# Side-chain swaps in an antibody Fv modelled against ThiS

A loop phenylalanine, contacted by both antibody chains, marks the site that this Fv addresses on the sulfur carrier protein ThiS from Candidatus Edwardsbacteria. All structures and changes in binding described here come from computation, not measurement.

Target sequence: MQIILNGKEHQLNRPATINDLLIDLGQDDSRVVAEVNSLIMQRDQYQDVFLNEGDIVEIVKLVGGG

Starting Fv: VH: QVQLQESGPGLVKPSETLSLTCTVSGGSVSSSFAFLGWIRQPPGKGLEWIGSILGNGITSYNPSLKSRVTISVDTSKNQFSLKMNSMTAADTAVYYCARSQVTLNRRTLKPYGYFFGYWGQGTLVTVSS VL: QSALTQPPSVSGAPGQRVAISCTGSSANSGISFNVHWYQQLPRTAPKLLIYGNSKRLSGVPDRFSGSQSGTSASLVITGLQPEDEADYFCQSVEDSGYSIVFGTGTKVTVL

Predicted complex (target, then binder):
Amino acid sequence: MQIILNGKEHQLNRPATINDLLIDLGQDDSRVVAEVNSLIMQRDQYQDVFLNEGDIVEIVKLVGGG
Amino acid sequence: QVQLQESGPGLVKPSETLSLTCTVSGGSVSSSFAFLGWIRQPPGKGLEWIGSILGNGITSYNPSLKSRVTISVDTSKNQFSLKMNSMTAADTAVYYCARSQVTLNRRTLKPYGYFFGYWGQGTLVTVSS
Amino acid sequence: QSALTQPPSVSGAPGQRVAISCTGSSANSGISFNVHWYQQLPRTAPKLLIYGNSKRLSGVPDRFSGSQSGTSASLVITGLQPEDEADYFCQSVEDSGYSIVFGTGTKVTVL
Repeated sequence: MQIILNGKEHQLNRPATINDLLIDLGQDDSRVVAEVNSLIMQRDQYQDVFLNEGDIVEIVKLVGGG
Repeated sequence: QVQLQESGPGLVKPSETLSLTCTVSGGSVSSSFAFLGWIRQPPGKGLEWIGSILGNGITSYNPSLKSRVTISVDTSKNQFSLKMNSMTAADTAVYYCARSQVTLNRRTLKPYGYFFGYWGQGTLVTVSS
Repeated sequence: QSALTQPPSVSGAPGQRVAISCTGSSANSGISFNVHWYQQLPRTAPKLLIYGNSKRLSGVPDRFSGSQSGTSASLVITGLQPEDEADYFCQSVEDSGYSIVFGTGTKVTVL
């Protein structure tokens, strides 16, 4: 399964949730925001949503400033 | 990891109300895409969906059971519950709680399908005098 | 019709291929017929194998595959193993997106 991750093609070797993708990338879910097809995802949705072939995924690191 | 565990009585008398609770860990019952379901299975028979609830309180019930079923969420305890009135011997079954996952339609961003990736172990409820 | 129809049983020897159909009526609507498959080993809870007709979860052997045509879906097990002896259920969601429908169930027997 192939997605577009941060503007580049990215191959997934299995169906994956947003949370699975973050684990593959070594990312802490508390330190990022995931956007799928222009929808900003809430953190409690990351394990509930499976990605589709060709999804446009943006993973953005949160910068301190809060 | 999401885990679910049913709790409640294993024996209910005819005409009484069944009350079961599912405790969820590793995931919020308030997640907008988590369809929290109750499914039962009479011994040696198939699966029957009883009903489900979203974290925002929207419910859906099996039409054949709807008149006697209530499903609710307690977000402070991260639990959801089943009440089923007027129990009979035909209601003897293993009762499962389950939590859905989804895919989203790319254009509408709505859930494309609910499928249950997480199940409790099940609890046998016997209806007997 | 609110039920998905499956054959009550199928059987095969180890190494053989078995197929399980899951058939809805033409009135089962939604944007597309979208079927999920569960394996239930004896005395255990159902376990999701496949979602979205054909998407195999991590840890599910490649010998399990799913497909769909019209209002019918199929689960195929190739290279049948003794541990595949279980009940199998299909599941879909009716028109509103909120009504869950399970198939009638199929017992797979390994001879």

Numbering runs sequentially along each chain. In the starting model, CDR-H3 and the light chain flank that phenylalanine, target Phe50, while CDR-H1 meets the helical residues Asp44, Gln45, Gln47 and Asp48 of the target. Each variant is built on and compared with the best design so far, called the reference.

## 1. Heavy-chain p.Ser30Lys, p.Ser31Arg and p.Leu104Tyr

These three swaps rank far worse than the starting design. In the reference, CDR-H1 Ser30 grazes target Asp44, Ser31 hydrogen-bonds to target Asp48 and the Asp44 backbone, and CDR-H3 Leu104 rests against target Val49. The variant has no reliable pose. Although positive charges might seem suited to the aspartates, all three replacements are larger and may crowd the interface.

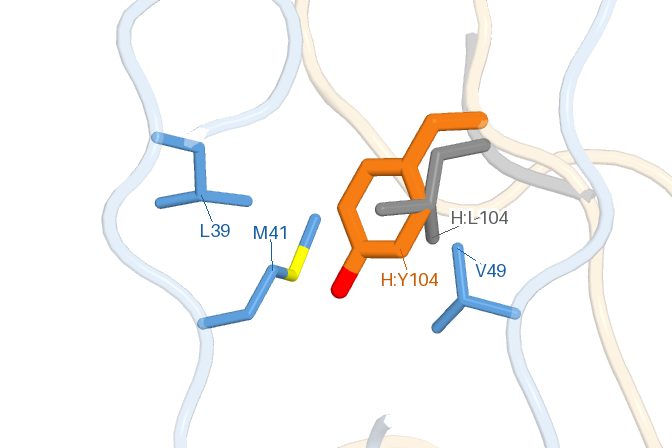
Heavy-chain p.Leu104Tyr with target Leu39, Met41 and Val49, showing the old side chain in gray, the new in orange and the target residues in blue. In every panel, a dashed line is a polar contact in that particular model; a bond that most other predictions lack is treated as absent in the text.

## 2. Heavy-chain p.Gly27Ser and p.Ala34Ser, light-chain p.Tyr51Asp

Predicted affinity falls sharply with this combination. CDR-H1 Gly27 and Ala34 only brush target Gln47 and Asp48, respectively, whereas light-chain framework Tyr51 lies against target Pro15 and Phe50. The new contacts are uncertain. Trading a ring for a charge beside nonpolar residues is a plausible cost, but the heavy-chain swaps may contribute.

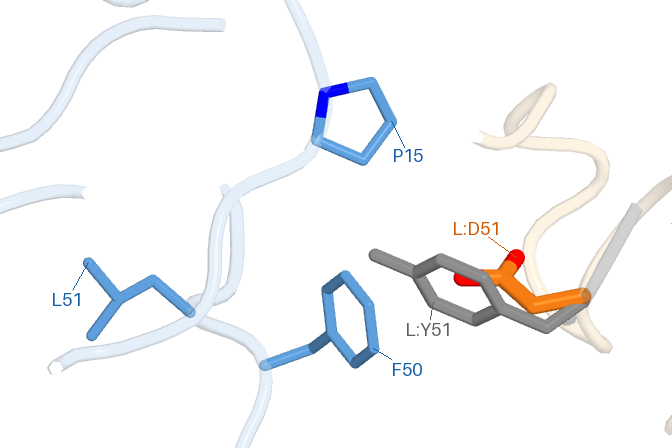
Light-chain p.Tyr51Asp, overlaid on the reference pose, with target Pro15, Phe50 and Leu51.

## 3. Heavy-chain p.Gln101Arg and p.Pro111Leu, light-chain p.Lys55Gly

This variant is strongly disfavored by the calculation. CDR-H3 Gln101 originally hydrogen-bonds to the target Gln47 backbone and fits against Asp48 and Phe50. Heavy-chain Pro111 has no lasting target contact, and CDR-L2 Lys55 skims target Pro15. With no dependable model of the new complex, a misfitting arginine cannot be distinguished from altered loop shape.

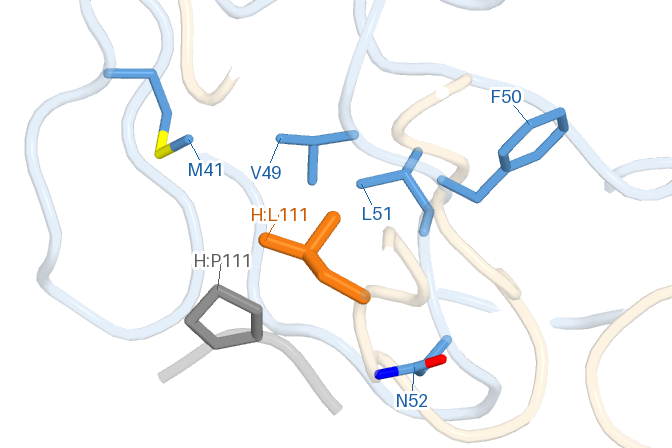
Heavy-chain p.Pro111Leu, overlaid on the reference pose, with target Met41 and Val49 through Asn52.

## 4. Heavy-chain p.Leu109Ile

With isoleucine here, the Fv is expected to be a much weaker binder. CDR-H3 Leu109 leans on target Leu39, but the variant cannot be placed with confidence. The two isomers are similarly hydrophobic, which suggests a problem of shape: isoleucine branches next to the backbone and may constrain the loop.

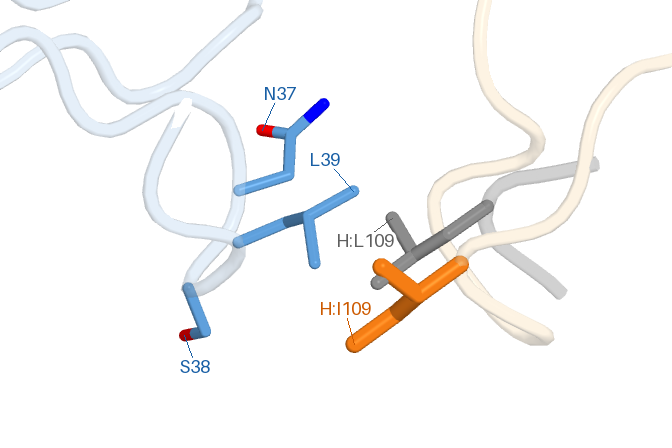
Heavy-chain p.Leu109Ile with target Asn37, Ser38 and Leu39.

## 5. Heavy-chain p.Arg99Ser

Computed binding goes down steeply with this swap. Arg99, at the base of CDR-H3, forms a salt bridge with target Asp48. Serine has neither the charge nor the reach to replace it, which probably explains why no convincing pose emerges.

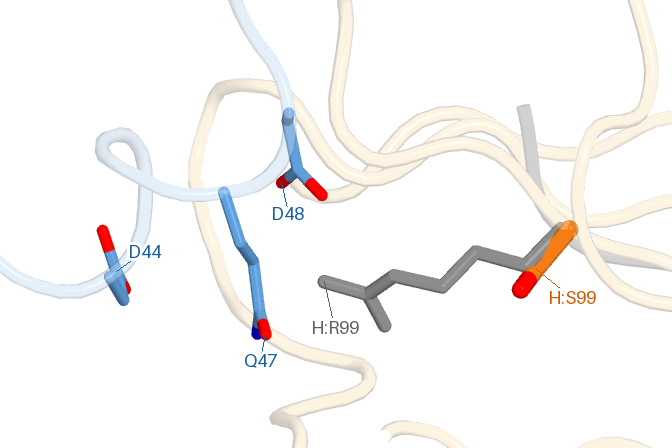
Heavy-chain p.Arg99Ser, overlaid on the reference pose, with target Asp44, Gln47 and Asp48.

## 6. Heavy-chain p.Leu54Phe

The phenylalanine variant ranks worse than the reference. Neither side chain at this CDR-H2 position makes a steady contact with the target, so the contacts do not explain the result.

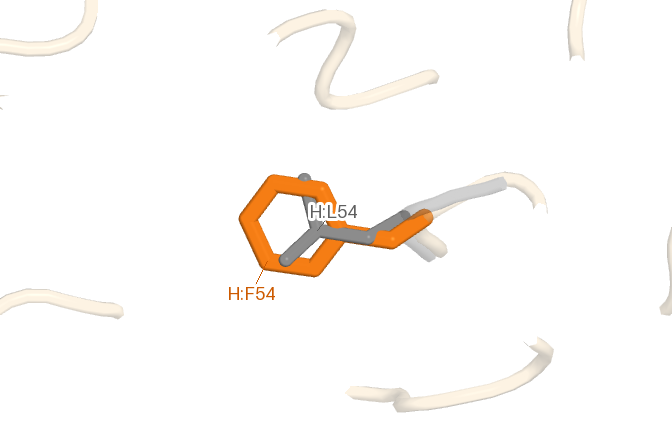
Heavy-chain p.Leu54Phe, with no target residue near enough to draw.

## 7. Heavy-chain p.Phe33Leu, p.Leu104Tyr and p.Phe115Val

Together, these swaps are heavily disfavored by the calculation. In the reference, CDR-H1 Phe33 covers target Gln45 and Val49, while CDR-H3 Leu104 and Phe115 meet target Val49 and Phe50, respectively. The variant's arrangement is unresolved. Shrinking two side chains and enlarging a third may spoil the nonpolar fit, though no single swap can be blamed.

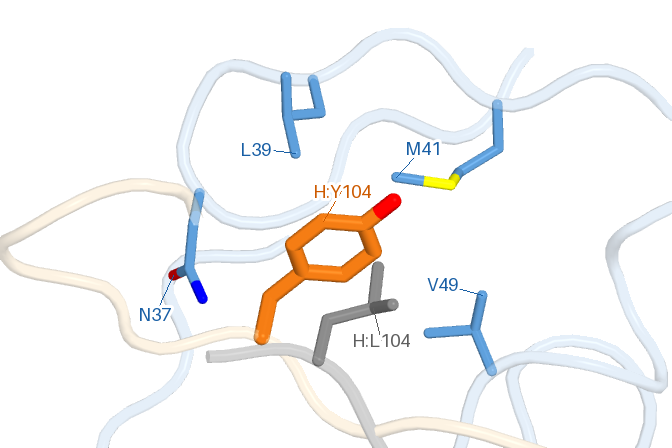
Heavy-chain p.Leu104Tyr with target Asn37, Leu39, Met41 and Val49.

## 8. Heavy-chain p.Ser32Gln and p.Thr103Asn, light-chain p.Tyr51Phe

Predicted affinity rises, and all three swaps carry forward into the new reference. Where CDR-H3 Thr103 sits against target Phe50, Asn103 hydrogen-bonds to that residue's backbone and to target Asn52, against which it also packs. Light-chain Phe51 keeps the contacts with target Pro15 and Phe50 without a hydroxyl. CDR-H1 Gln32 loses serine's hydrogen bond to target Gln45 and only grazes it.

Elsewhere, heavy-chain Leu104 gains contact with target Met41, and heavy-chain Leu109 loosens from target Leu39. The asparagine amide, able to both donate and accept hydrogen bonds, may account for the gain, but its effect is not isolated.

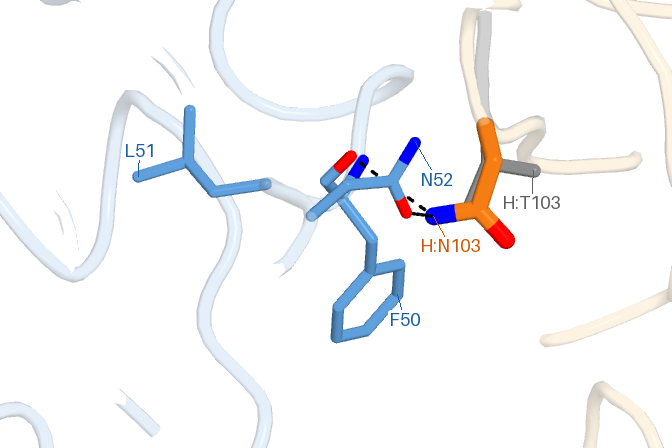
Heavy-chain p.Thr103Asn with target Phe50, Leu51 and Asn52.

## 9. Heavy-chain p.Leu109Asn

This swap is favored by the calculation and joins the reference. CDR-H3 Leu109 by now only skims target Val36, Asn37 and Leu39, whereas Asn109 settles against Leu39. Heavy-chain Gln32 also gains a hydrogen bond to target Gln45, and heavy-chain Arg106 packs against target Gly54. Asparagine branches at the same carbon as leucine, so shape may matter more here than hydrophobicity.

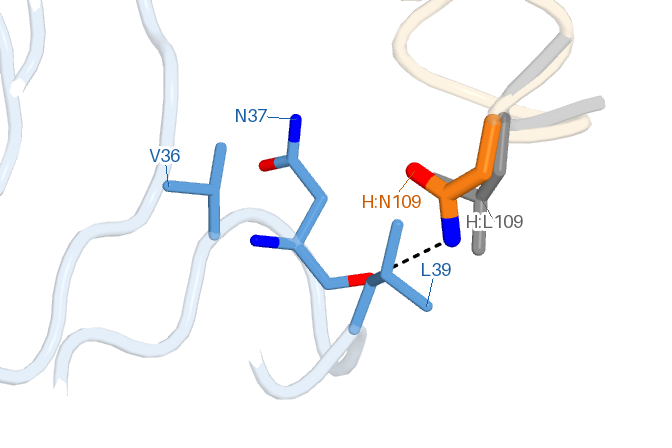
Heavy-chain p.Leu109Asn with target Val36, Asn37 and Leu39.

## 10. Light-chain p.Leu57Glu

The glutamate variant is expected to be a far weaker binder. CDR-L2 Leu57 forms part of the nonpolar surface around target Phe50, and its replacement yields no trustworthy pose. A carboxylate would probably have to shed water against the ring with little in return.

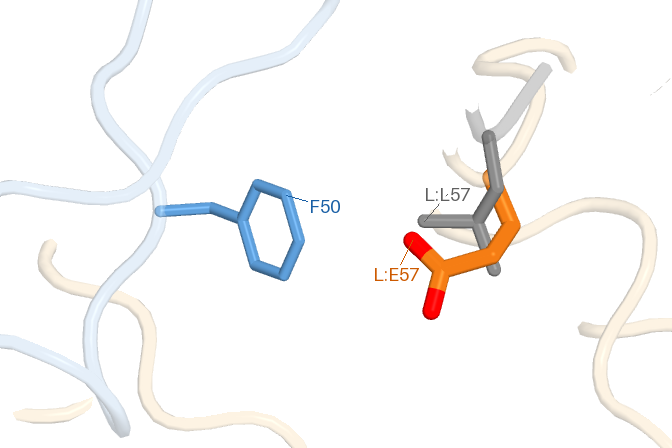
Light-chain p.Leu57Glu, overlaid on the reference pose, with target Phe50.

## 11. Heavy-chain p.Tyr118Leu

This variant ranks far below the reference. Tyr118, at the end of CDR-H3, makes only glancing contact with target Gln47, and the leucine's contacts cannot be assigned. So slight a contact hardly explains the loss; the ring may instead support the loop.

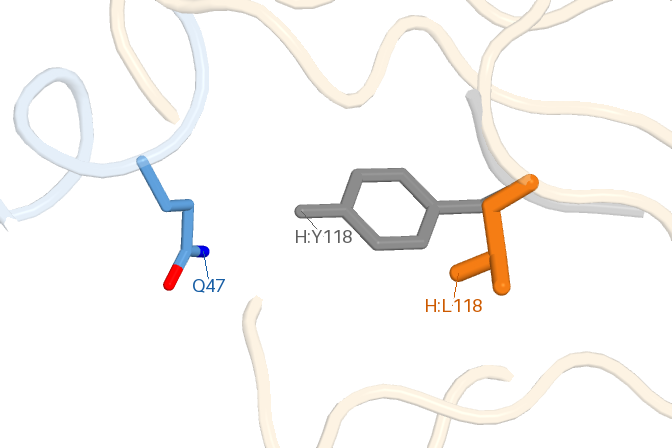
Heavy-chain p.Tyr118Leu, overlaid on the reference pose, with target Gln47.

## 12. Heavy-chain p.Ser100Asp

Predicted affinity falls greatly with aspartate. CDR-H3 Ser100 lightly touches target Asp48, and the variant finds no well-defined pose. A new negative charge could repel Asp48 or compete with it for neighboring heavy-chain Arg99.

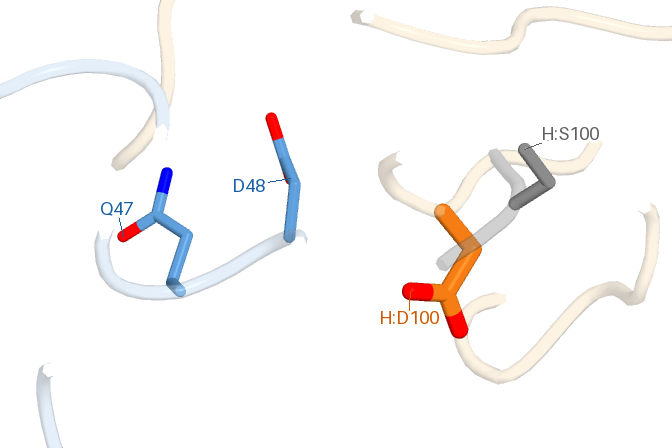
Heavy-chain p.Ser100Asp, overlaid on the reference pose, with target Gln47 and Asp48.

## 13. Heavy-chain p.Gly26Asp

Computed binding is essentially unchanged, and the swap is not kept. CDR-H1 Gly26 hydrogen-bonds through its backbone to target Gln47, whereas Asp26 makes only marginal contact with it. That bond appears dispensable, or its loss is offset.

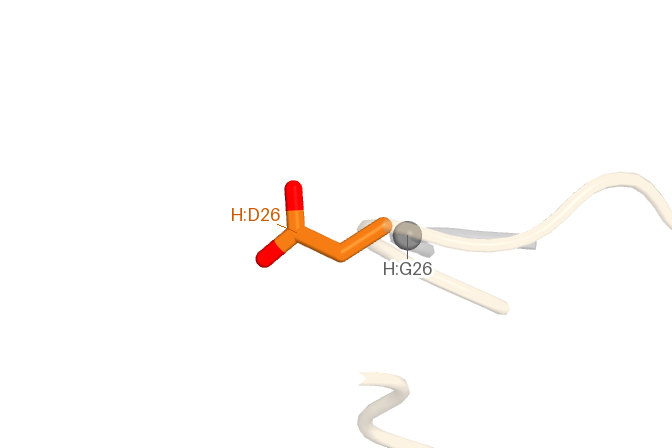
Heavy-chain p.Gly26Asp, with no target residue near enough to draw.

## 14. Heavy-chain p.Arg99Ser

Repeated on the current reference, this swap again ranks far worse. It removes the CDR-H3 salt bridge to target Asp48 and leaves the complex poorly defined, as in variant 5. The swaps adopted since then apparently cannot compensate.

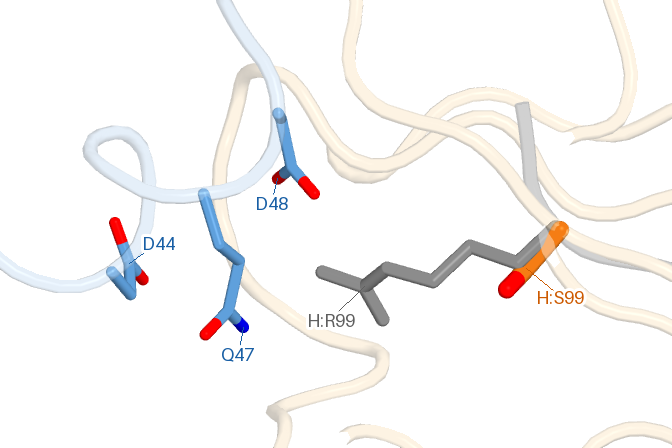
Heavy-chain p.Arg99Ser, overlaid on the reference pose, with target Asp44, Gln47 and Asp48.

## 15. Heavy-chain p.Val102Arg, p.Asn103Thr and p.Asn109Val

Computed binding drops markedly with these CDR-H3 swaps. In the reference, heavy-chain Val102 pairs backbone to backbone with target Asp48 and Phe50 and nestles against Val49. The two asparagines engage target Phe50, Asn52 and Leu39. No reliable pose results. Arginine may disrupt the pairing, threonine removes an amide, and valine branches like the isoleucine of variant 4, but these effects cannot be separated.

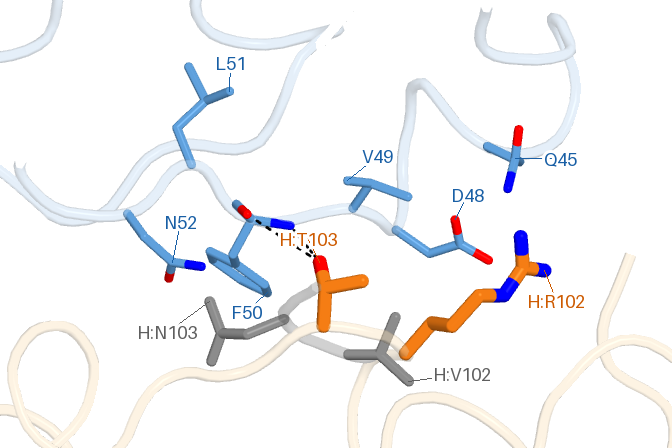
Heavy-chain p.Val102Arg and p.Asn103Thr with target Gln45 and Asp48 through Asn52.

## The final design and what the target asks of a binder

Variant 9 is the best overall and ranks far better than the start, with a confidently predicted interface. It carries heavy-chain p.Ser32Gln, p.Thr103Asn and p.Leu109Asn, and light-chain p.Tyr51Phe.

Final Fv: VH: QVQLQESGPGLVKPSETLSLTCTVSGGSVSSQFAFLGWIRQPPGKGLEWIGSILGNGITSYNPSLKSRVTISVDTSKNQFSLKMNSMTAADTAVYYCARSQVNLNRRTNKPYGYFFGYWGQGTLVTVSS VL: QSALTQPPSVSGAPGQRVAISCTGSSANSGISFNVHWYQQLPRTAPKLLIFGNSKRLSGVPDRFSGSQSGTSASLVITGLQPEDEADYFCQSVEDSGYSIVFGTGTKVTVL

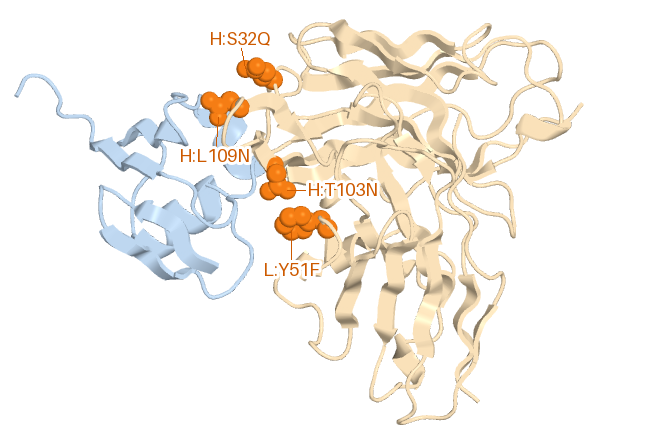
The final complex, with the target in pale blue, the binder in pale orange and side chains that differ from the start as orange spheres.

The predictions favor a CDR-H3 that pairs with the target backbone through heavy-chain Val102, with Gln101 alongside and Arg99 answering the charge of target Asp48. They favor aromatic and aliphatic cover for target Phe50, from heavy-chain Phe115 and light-chain Phe51 and Leu57, and for target Met41 and Val49, from heavy-chain Phe33 and Leu104. In the final model, target Asn52 has polar partners in heavy-chain Asn103 and Tyr112 and light-chain Lys55. Beside target Leu39, asparagine is the preferred heavy-chain residue 109 among those tried.

Single swaps argue against removing heavy-chain Arg99, placing an acid at heavy-chain 100 or light-chain 57, or using isoleucine at heavy-chain 109. They also favor keeping heavy-chain Leu54 and Tyr118, despite their scant contact with the target. Bulkier side chains at heavy-chain 31, 101, 102 and 104 are disfavored only in combinations, so that caution is less certain.